The starting design was a 119-residue nanobody directed against the HigB toxin from Bacteroidota, and it was modelled with all three CDR loops touching the target. Every structure and binding outcome described here was computed, and none was measured.

Target sequence: MRITNKHILAKLIKKNQGNSKLVNAVKQLISDIEKSNWQTPHDLTQERPDADCVYGGEFYFFNINIHRTLILIEFEENGEATIVWAGNHDDYEMTFKNNRNVIKKWLNNNGWI

Starting nanobody: QVQLQESGGGLVQAGGSLRLSCAASGSTRRISLMGWYRQAPGKEREFVAAILRSGYAEYRDSVKGRFTISRDNAKNTVYLQMNSLKPEDTAVYYCAAIKRVKGGPETYWGQGTQVTVSS

Predicted starting complex, target first:
């Protein structure tokens, strides 16, 4: 599966210099996506049980060490993953408040939905 | 550049039905969300319904159960089946599409189609 907007994850790594656990988790996530041929949400969650669907069967949070990233997954034969957001736990709490309605509002305000 | 063309608007009596269509043309790759908004005279444009490529649909509360959104991904076309129409549904209906581009999402709008529901 092709990945777009990888620079968002690169910026997160740069802000967290020396965090090898984060770097390894990001590399593992990218590898899991790029090697995948997920056709359904079920295929995704079997290979990545940490994937948390937050909107429409297409927007998922993934764990990368103690950090999170929001990814749009478009399930097709030539499917694509688009990195939407990434941050540490405090960034996640401040931005999304661990609340599906706040996440949906954020997606709308940022033009994703 | 995406062009959106609405059709199917018109005049209908209360309780009647209309089916709106919106076809996307031009650079239509990676259109993720398609939907409908409406604007009555002197009011702000308001959300009506939207649908993802997956078929996941959302509706404004006031139209749930009366309106059904659907899409044909192969034709890049979205439809709005409007049943049990009320005078308050009178508005210009706008098609919207969100396309995924390199710099993030971009939203495209149609020119609108008039829906008039008489009492």
């Amino acid at each position: 599966m092709r990945i777009t907007n990888k620079h968002i994850l690169a910026k997160l790594i740069k802000k967290n210099q020396g965090n090898s656990k984060l770097v390894n988790a990001v590399k593992q996530l990218i590898s899991d996506i790029e090697k995948s041929n997920w056709q359904t949400p079920h295929d995704l969650t079997q290979e990545r049980p940490d994937a948390d669907c937050v909107y429409g069967g297409e927007f998922y949070f993934f764990n990368i060490n103690i950090h999170r990233t929001l990814i749009l997954i478009e399930f097709e034969e030539n499917g694509e993953a688009t990195i939407v957001w990434a941050g540490n736990h405090d960034d996640y709490e401040m931005t999304f408040k661990n609340n599906r309605n706040v996440i949906k509002k954020w997606l709308n305000n940022n033009g994703w939905i | 550049q995406v062009q959106l063309q609405e059709s199917g608007g018109g005049l209908v009596q209360a309780g009647g039905s209309l089916r709106l269509s919106c076809a996307a043309s031009g650079s239509t790759r990676r259109i993720s969300l398609m939907g409908w908004y409406r604007q009555a005279p002197g009011k702000e444009r308001e959300f009506v319904a939207a649908i993802l490529r997956s078929g996941y649909a959302e509706y404004r509360d006031s139209v749930k159960g009366r309106f059904t959104i659907s899409r044909d991904n192969a034709k890049n076309t979205v439809y709005l089946q409007m049943n049990s129409l009320k005078p308050e549904d009178t508005a210009v209906y706008y098609c919207a599409a969100i396309k995924r581009v390199k710099g993030g999402p971009e939203t495209y709008w149609g020119q609108g189609t008039q829906v008039t529901v008489s009492s």

Residues are numbered sequentially along each chain, without an antibody scheme. In CDR2, Leu52 and Tyr56 lay against target Tyr55 and Gly56, while binder Glu58 engaged target Tyr55 and Lys104. In the same loop, Arg53 paired with target Glu76, and Ser54 hydrogen-bonded to target Gly56 and Glu58. Binder Leu33, Ile98, Arg100 and Pro105 covered the target's C-terminal residues, Gly111 to Ile113, and Arg30 in CDR1 formed a salt bridge with target Glu80. Each mutant was compared with its parent, the best design up to that point.

For Lys102→Glu, predicted binding improved. Neither side chain at this CDR3 position held a steady target contact, but binder Arg100 gained a salt bridge with target Glu80 and a hydrogen bond to target Thr82. The charge reversal may therefore have acted indirectly, by helping to position the arginine. This mutant became the parent.

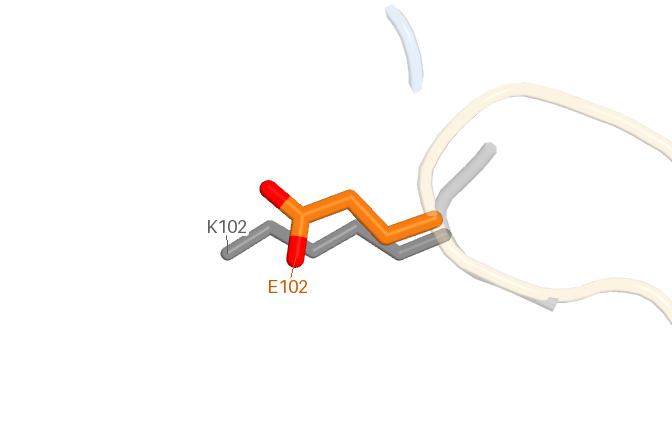
Lys102→Glu is shown with the old side chain gray and the new one orange, and no target residue (blue in the close-ups) is near enough to be drawn. Each close-up shows one of several predicted models, with close polar atoms joined by dashes; the description keeps to bonds found in a majority of the models.

The Tyr56→Val mutant fell far below the parent in predicted binding. The CDR2 tyrosine had rested on target Tyr55 and Gly56, whereas the mutant could not be placed reliably. A short, branched valine probably could not cover the surface that a glycine leaves open to a flat ring.

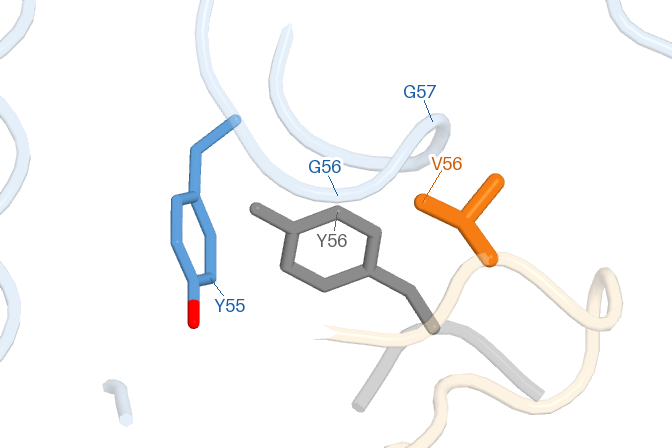
Tyr56→Val is shown with target Tyr55, Gly56 and Gly57.

The computed change in binding for Glu58→Gln was a large decrease. This CDR2 glutamate had packed against and hydrogen-bonded to target Tyr55 while forming a salt bridge with target Lys104. The mutant had no dependable pose, and because glutamine keeps the size but removes the charge, the salt bridge was probably important.

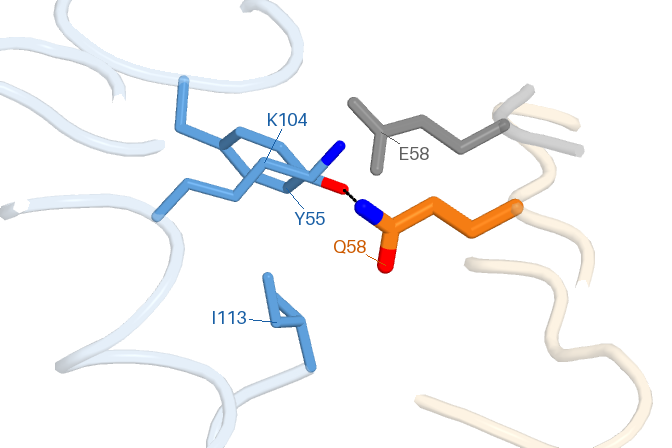
Binder Glu58→Gln is shown with target Tyr55, Lys104 and Ile113.

Against the parent, Glu58→Trp lost heavily on predicted affinity. No convincing complex emerged. An indole could in principle pack on target Tyr55, but it is much bulkier than glutamate and offers target Lys104 no counter-charge.

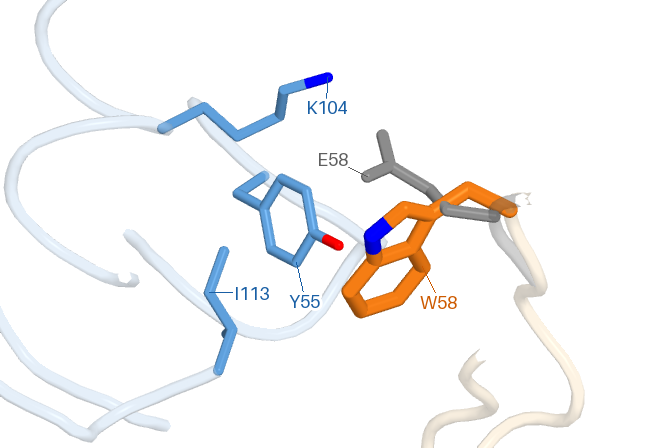
Binder Glu58→Trp is overlaid on the parent's pose beside target Tyr55, Lys104 and Ile113.

The consequence of Leu52→Asp for modelled complex formation was a large loss. Leucine had contacted target Tyr55, Gly56 and Glu58, and the mutant's placement was uncertain. Aspartate would remove nonpolar packing and bring a negative charge close to target Glu58, either of which could explain the result.

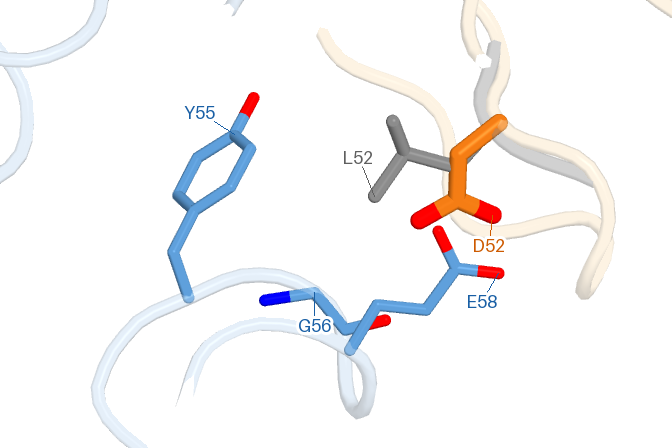
Leu52→Asp is overlaid on the parent's pose beside target Tyr55, Gly56 and Glu58.

With Leu52→Phe, predicted binding deteriorated, though less than with aspartate. The ring kept target Tyr55 and Gly56 but lost target Glu58, and the pose shifted. Binder Arg30 switched from target Glu80 to Glu74, and binder Ser54 gained packing on target Pro41 and Gly57. However, binder Leu33 left target Ile113, and binder Arg53 lost its salt bridge to target Glu76. The larger side chain seemed to fit at the expense of contacts elsewhere.

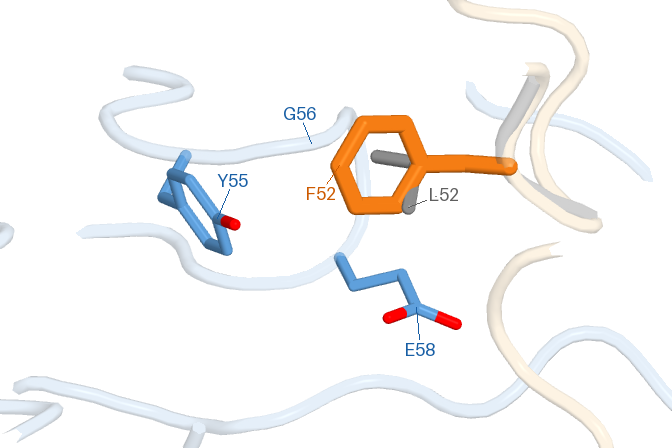
Leu52→Phe is shown with target Tyr55, Gly56 and Glu58, with the parent overlaid on the new pose.

For Leu33→Ile/Leu52→His/Tyr56→Glu, predicted binding worsened greatly, and no reliable pose was obtained. In the parent, Leu33 had touched target Ile113, and the other two residues had covered target Tyr55 and Gly56. Making that cover more polar was a plausible cause, although the effects of the edits could not be separated.

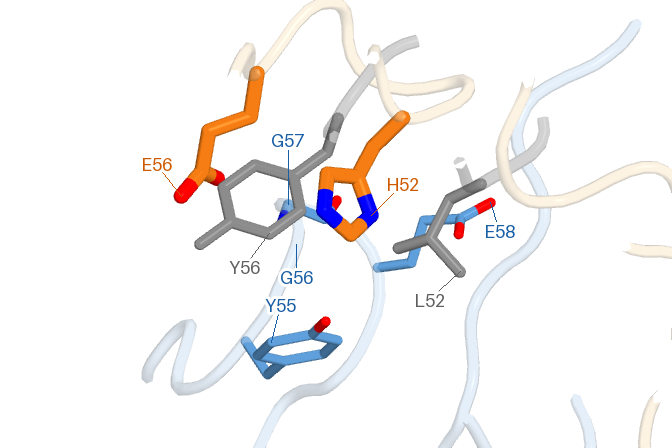
Leu52→His and Tyr56→Glu are shown with target Tyr55, Gly56, Gly57 and Glu58.

The Ser32→Tyr mutant outperformed the parent in predicted binding. The CDR1 serine had only grazed target Glu74, whereas tyrosine packed against target Leu72 and Trp112 and hydrogen-bonded to the Trp112 backbone. Binder Arg100 also gained packing on target Glu80. Tyrosine appeared to fill an underused site, offering a ring for nonpolar side chains and a hydroxyl for the main chain. The edit was carried forward.

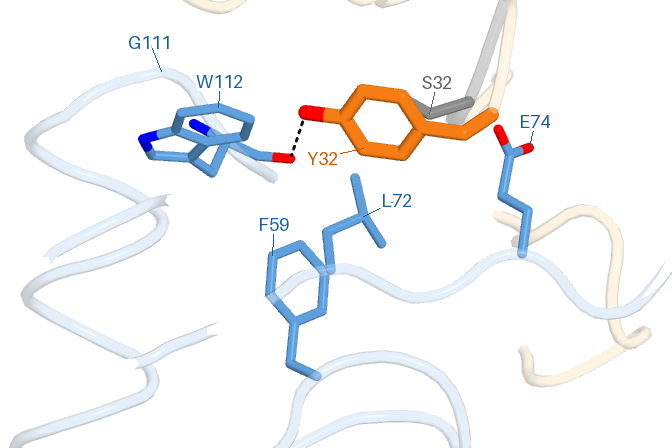
Ser32→Tyr is shown with target Phe59, Leu72, Glu74, Gly111 and Trp112.

The computed change in binding for Arg53→Thr/Ser54→Asn/Glu58→Trp was a steep decrease, with no well-defined complex. In the parent, Arg53 had formed salt bridges with target Glu74 and Glu76, Ser54 had contacted target Glu58, and binder Glu58 had held target Tyr55 and Lys104. The tryptophan edit had been very damaging alone, so this mutant said little about the other two positions.

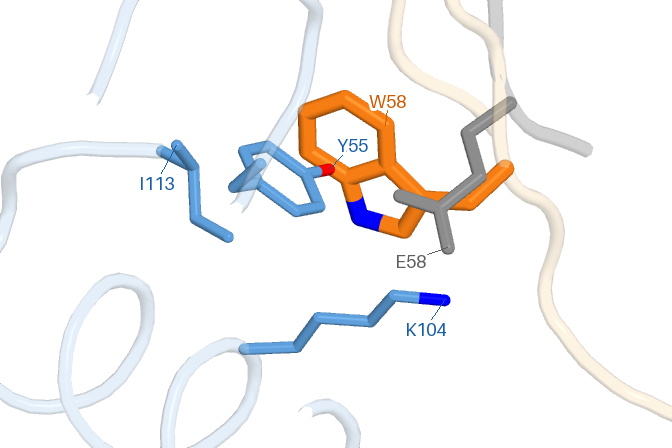
Binder Glu58→Trp from the triple mutant is shown with target Tyr55, Lys104 and Ile113.

Against the parent, Tyr56→Glu lost by a wide margin on predicted affinity. Glutamate gave up the packing on target Tyr55 and only brushed target Gly56 and Gly57. The pose shifted, and binder Tyr32 left target Leu72 and reached Ile113, while binder Arg30 traded target Glu80 for Glu74. These new contacts apparently did not make up for the missing ring.

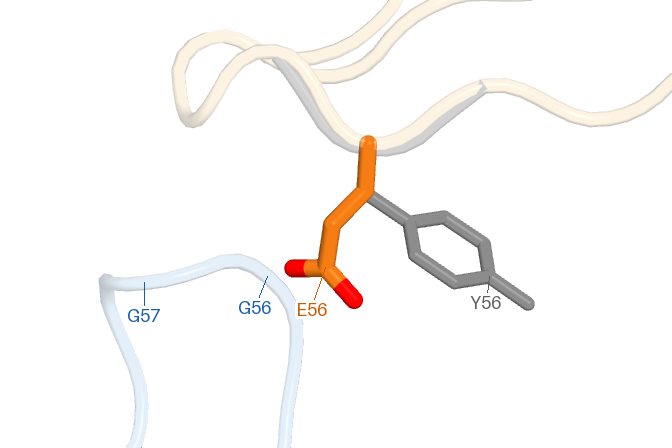
Tyr56→Glu is shown with target Gly56 and Gly57, with the parent overlaid on the new pose.

The consequence of Arg29→Ser/Arg30→Gly/Tyr56→Phe for modelled complex formation was a large gain. Binder position 29 had no stable target contact before or after. Binder Arg30 had paired with target Glu80 but also sat near the like charge of target Arg2, whereas glycine only skimmed target Glu74. Binder Phe56 preserved the packing on target Tyr55 and Gly56, suggesting that the hydroxyl was dispensable. Binder Arg100 lost its contacts with target Leu72 and Thr82. Relief of charge repulsion may have helped, but the contacts did not clearly explain the gain, and no single edit could be credited. All three passed into the new parent.

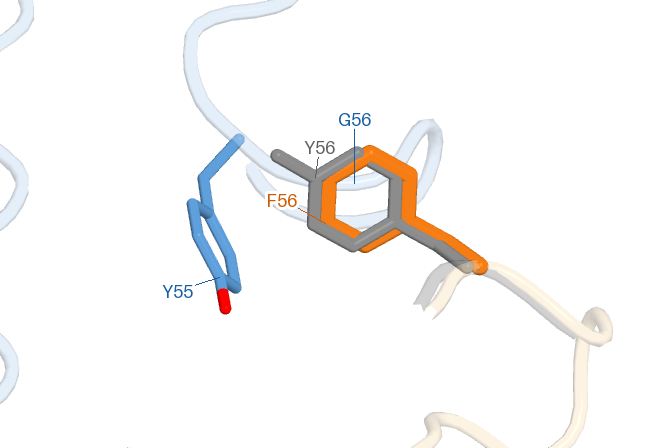
Tyr56→Phe is shown with target Tyr55 and Gly56.

The Phe56→Glu mutant greatly underperformed this parent in predicted binding. Glutamate still lay against target Gly56 but no longer against target Tyr55, again pointing to a need for an aromatic ring at this position.

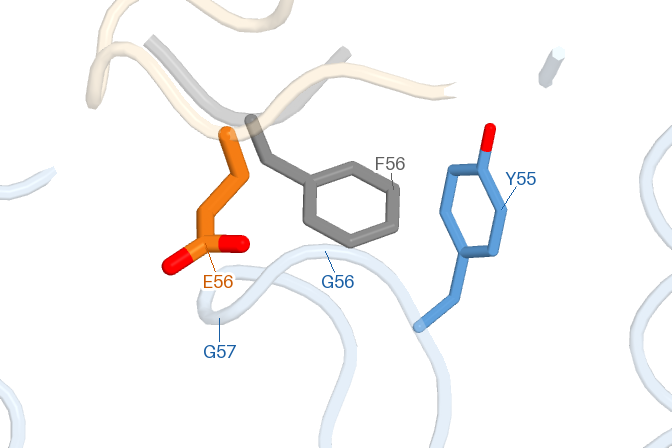
Phe56→Glu is shown with target Tyr55, Gly56 and Gly57.

The computed change in binding for Tyr32→Lys was a large decrease. Tyrosine had contacted target Leu72, Glu74 and Trp112 and bonded to the Trp112 backbone, while the mutant could not be positioned with confidence. Any attraction between lysine and the nearby target glutamates seemed a poor substitute for the ring's packing.

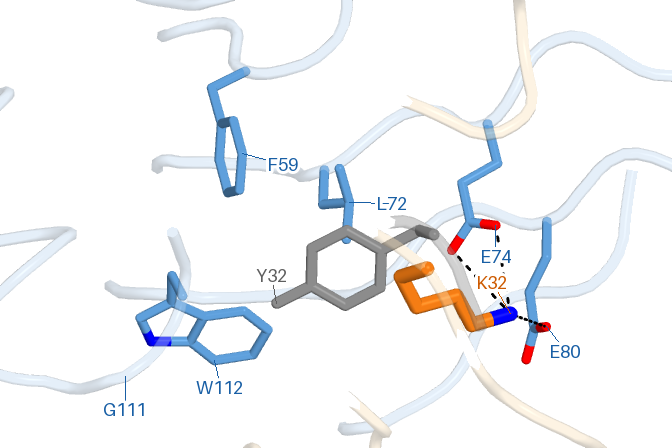
Tyr32→Lys is shown with target Phe59, Leu72, Glu74, Glu80, Gly111 and Trp112.

Against the parent, Pro105→Arg lost heavily on predicted affinity. Arginine retained the packing on target Gly111 and Trp112 and added a hydrogen bond to the backbone of target Asn110, so the contacts did not explain the loss. Proline's rigidity may have helped hold CDR3 in shape.

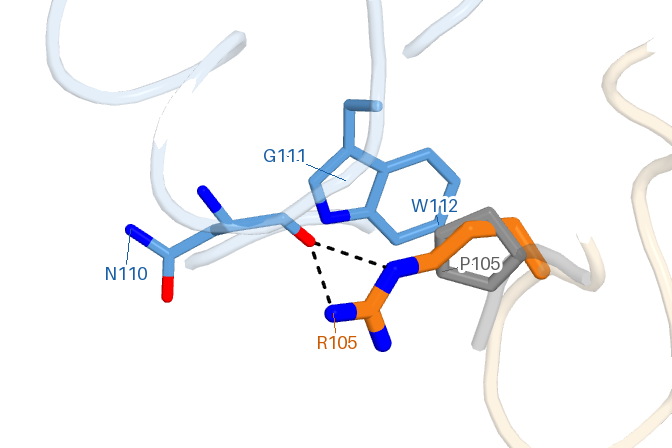
Pro105→Arg is shown with target Asn110, Gly111 and Trp112.

Ser54→Lys made essentially no difference to modelled complex formation. Serine's hydrogen bonds and packing with target Glu58 gave way to packing on target Phe75 and a hydrogen bond to its backbone. The exchange appeared roughly even, and the parent was retained.

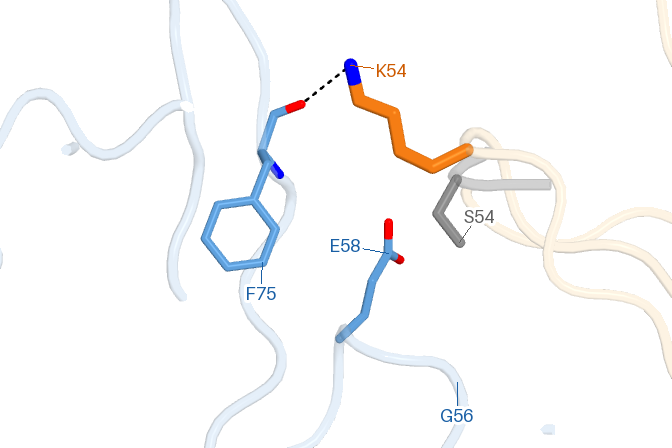
Ser54→Lys is shown with target Gly56, Glu58 and Phe75.

With Leu52→Phe/Phe56→Glu/Ile98→Leu, predicted binding deteriorated sharply. Binder Phe52 added a contact with target Phe59, and binder Leu98 added one with target Trp112, but binder Glu56 did not pack on target Tyr55. Binder Glu58 also lost its hydrogen bond to target Tyr55 and its packing on Lys104, and binder Gly103 lost a backbone hydrogen bond to target Asn5. Phe56→Glu had been very costly alone and could account for the result, leaving the effect of Ile98→Leu unresolved.

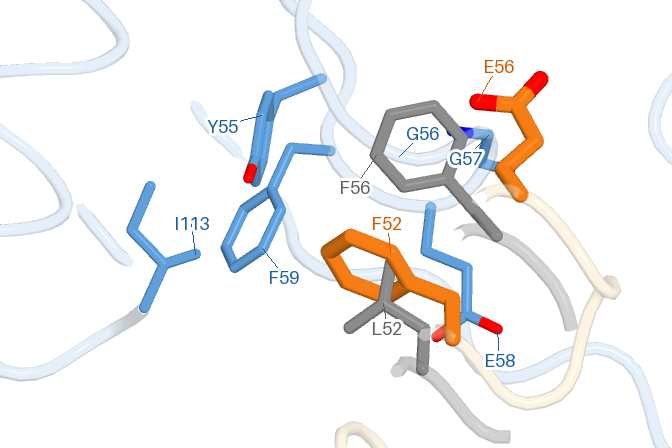
Leu52→Phe and Phe56→Glu are shown with target Tyr55 through Phe59 and Ile113.

The best design overall carried Arg29→Ser/Arg30→Gly/Ser32→Tyr/Tyr56→Phe/Lys102→Glu. It was predicted to bind far better than the start, with a confidently modelled interface.

Final nanobody: QVQLQESGGGLVQAGGSLRLSCAASGSTSGIYLMGWYRQAPGKEREFVAAILRSGFAEYRDSVKGRFTISRDNAKNTVYLQMNSLKPEDTAVYYCAAIKRVEGGPETYWGQGTQVTVSS

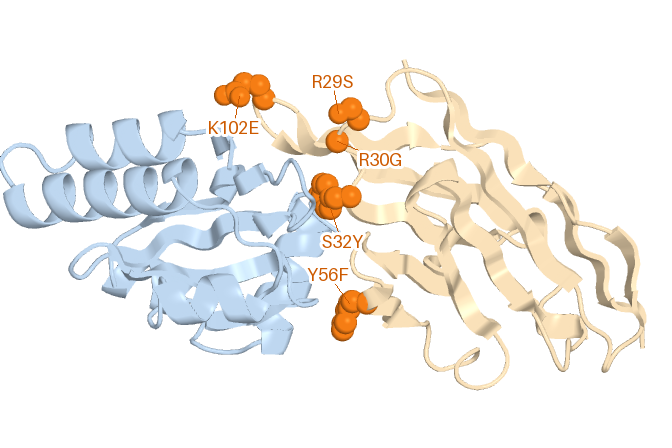
The final complex is shown with the target pale blue, the binder pale orange and the side chains that differ from the start as orange spheres.

Taken together, the predictions favored a binder that covered two patches of HigB. Around target Tyr55 and Gly56, they favored leucine at binder position 52, an aromatic ring at 56 and a glutamate at 58 able to reach target Lys104. Around target Leu72 and the C-terminus, they favored tyrosine at binder position 32 and proline at 105, alongside nonpolar Leu33 and Ile98, which were never varied alone. In the best model, binder Arg53 and Arg100 paired with target Glu74, Glu76 and Glu80 between them, and binder Glu102 and Gly103 hydrogen-bonded to target Asn5. Small residues at binder positions 29 and 30 were favored as part of a combined edit, and position 54 accepted serine or lysine. The changes to avoid, according to the predictions, were acidic residues at binder positions 52 and 56, phenylalanine at 52, valine at 56, lysine at 32, arginine at 105 and loss of the negative charge at 58.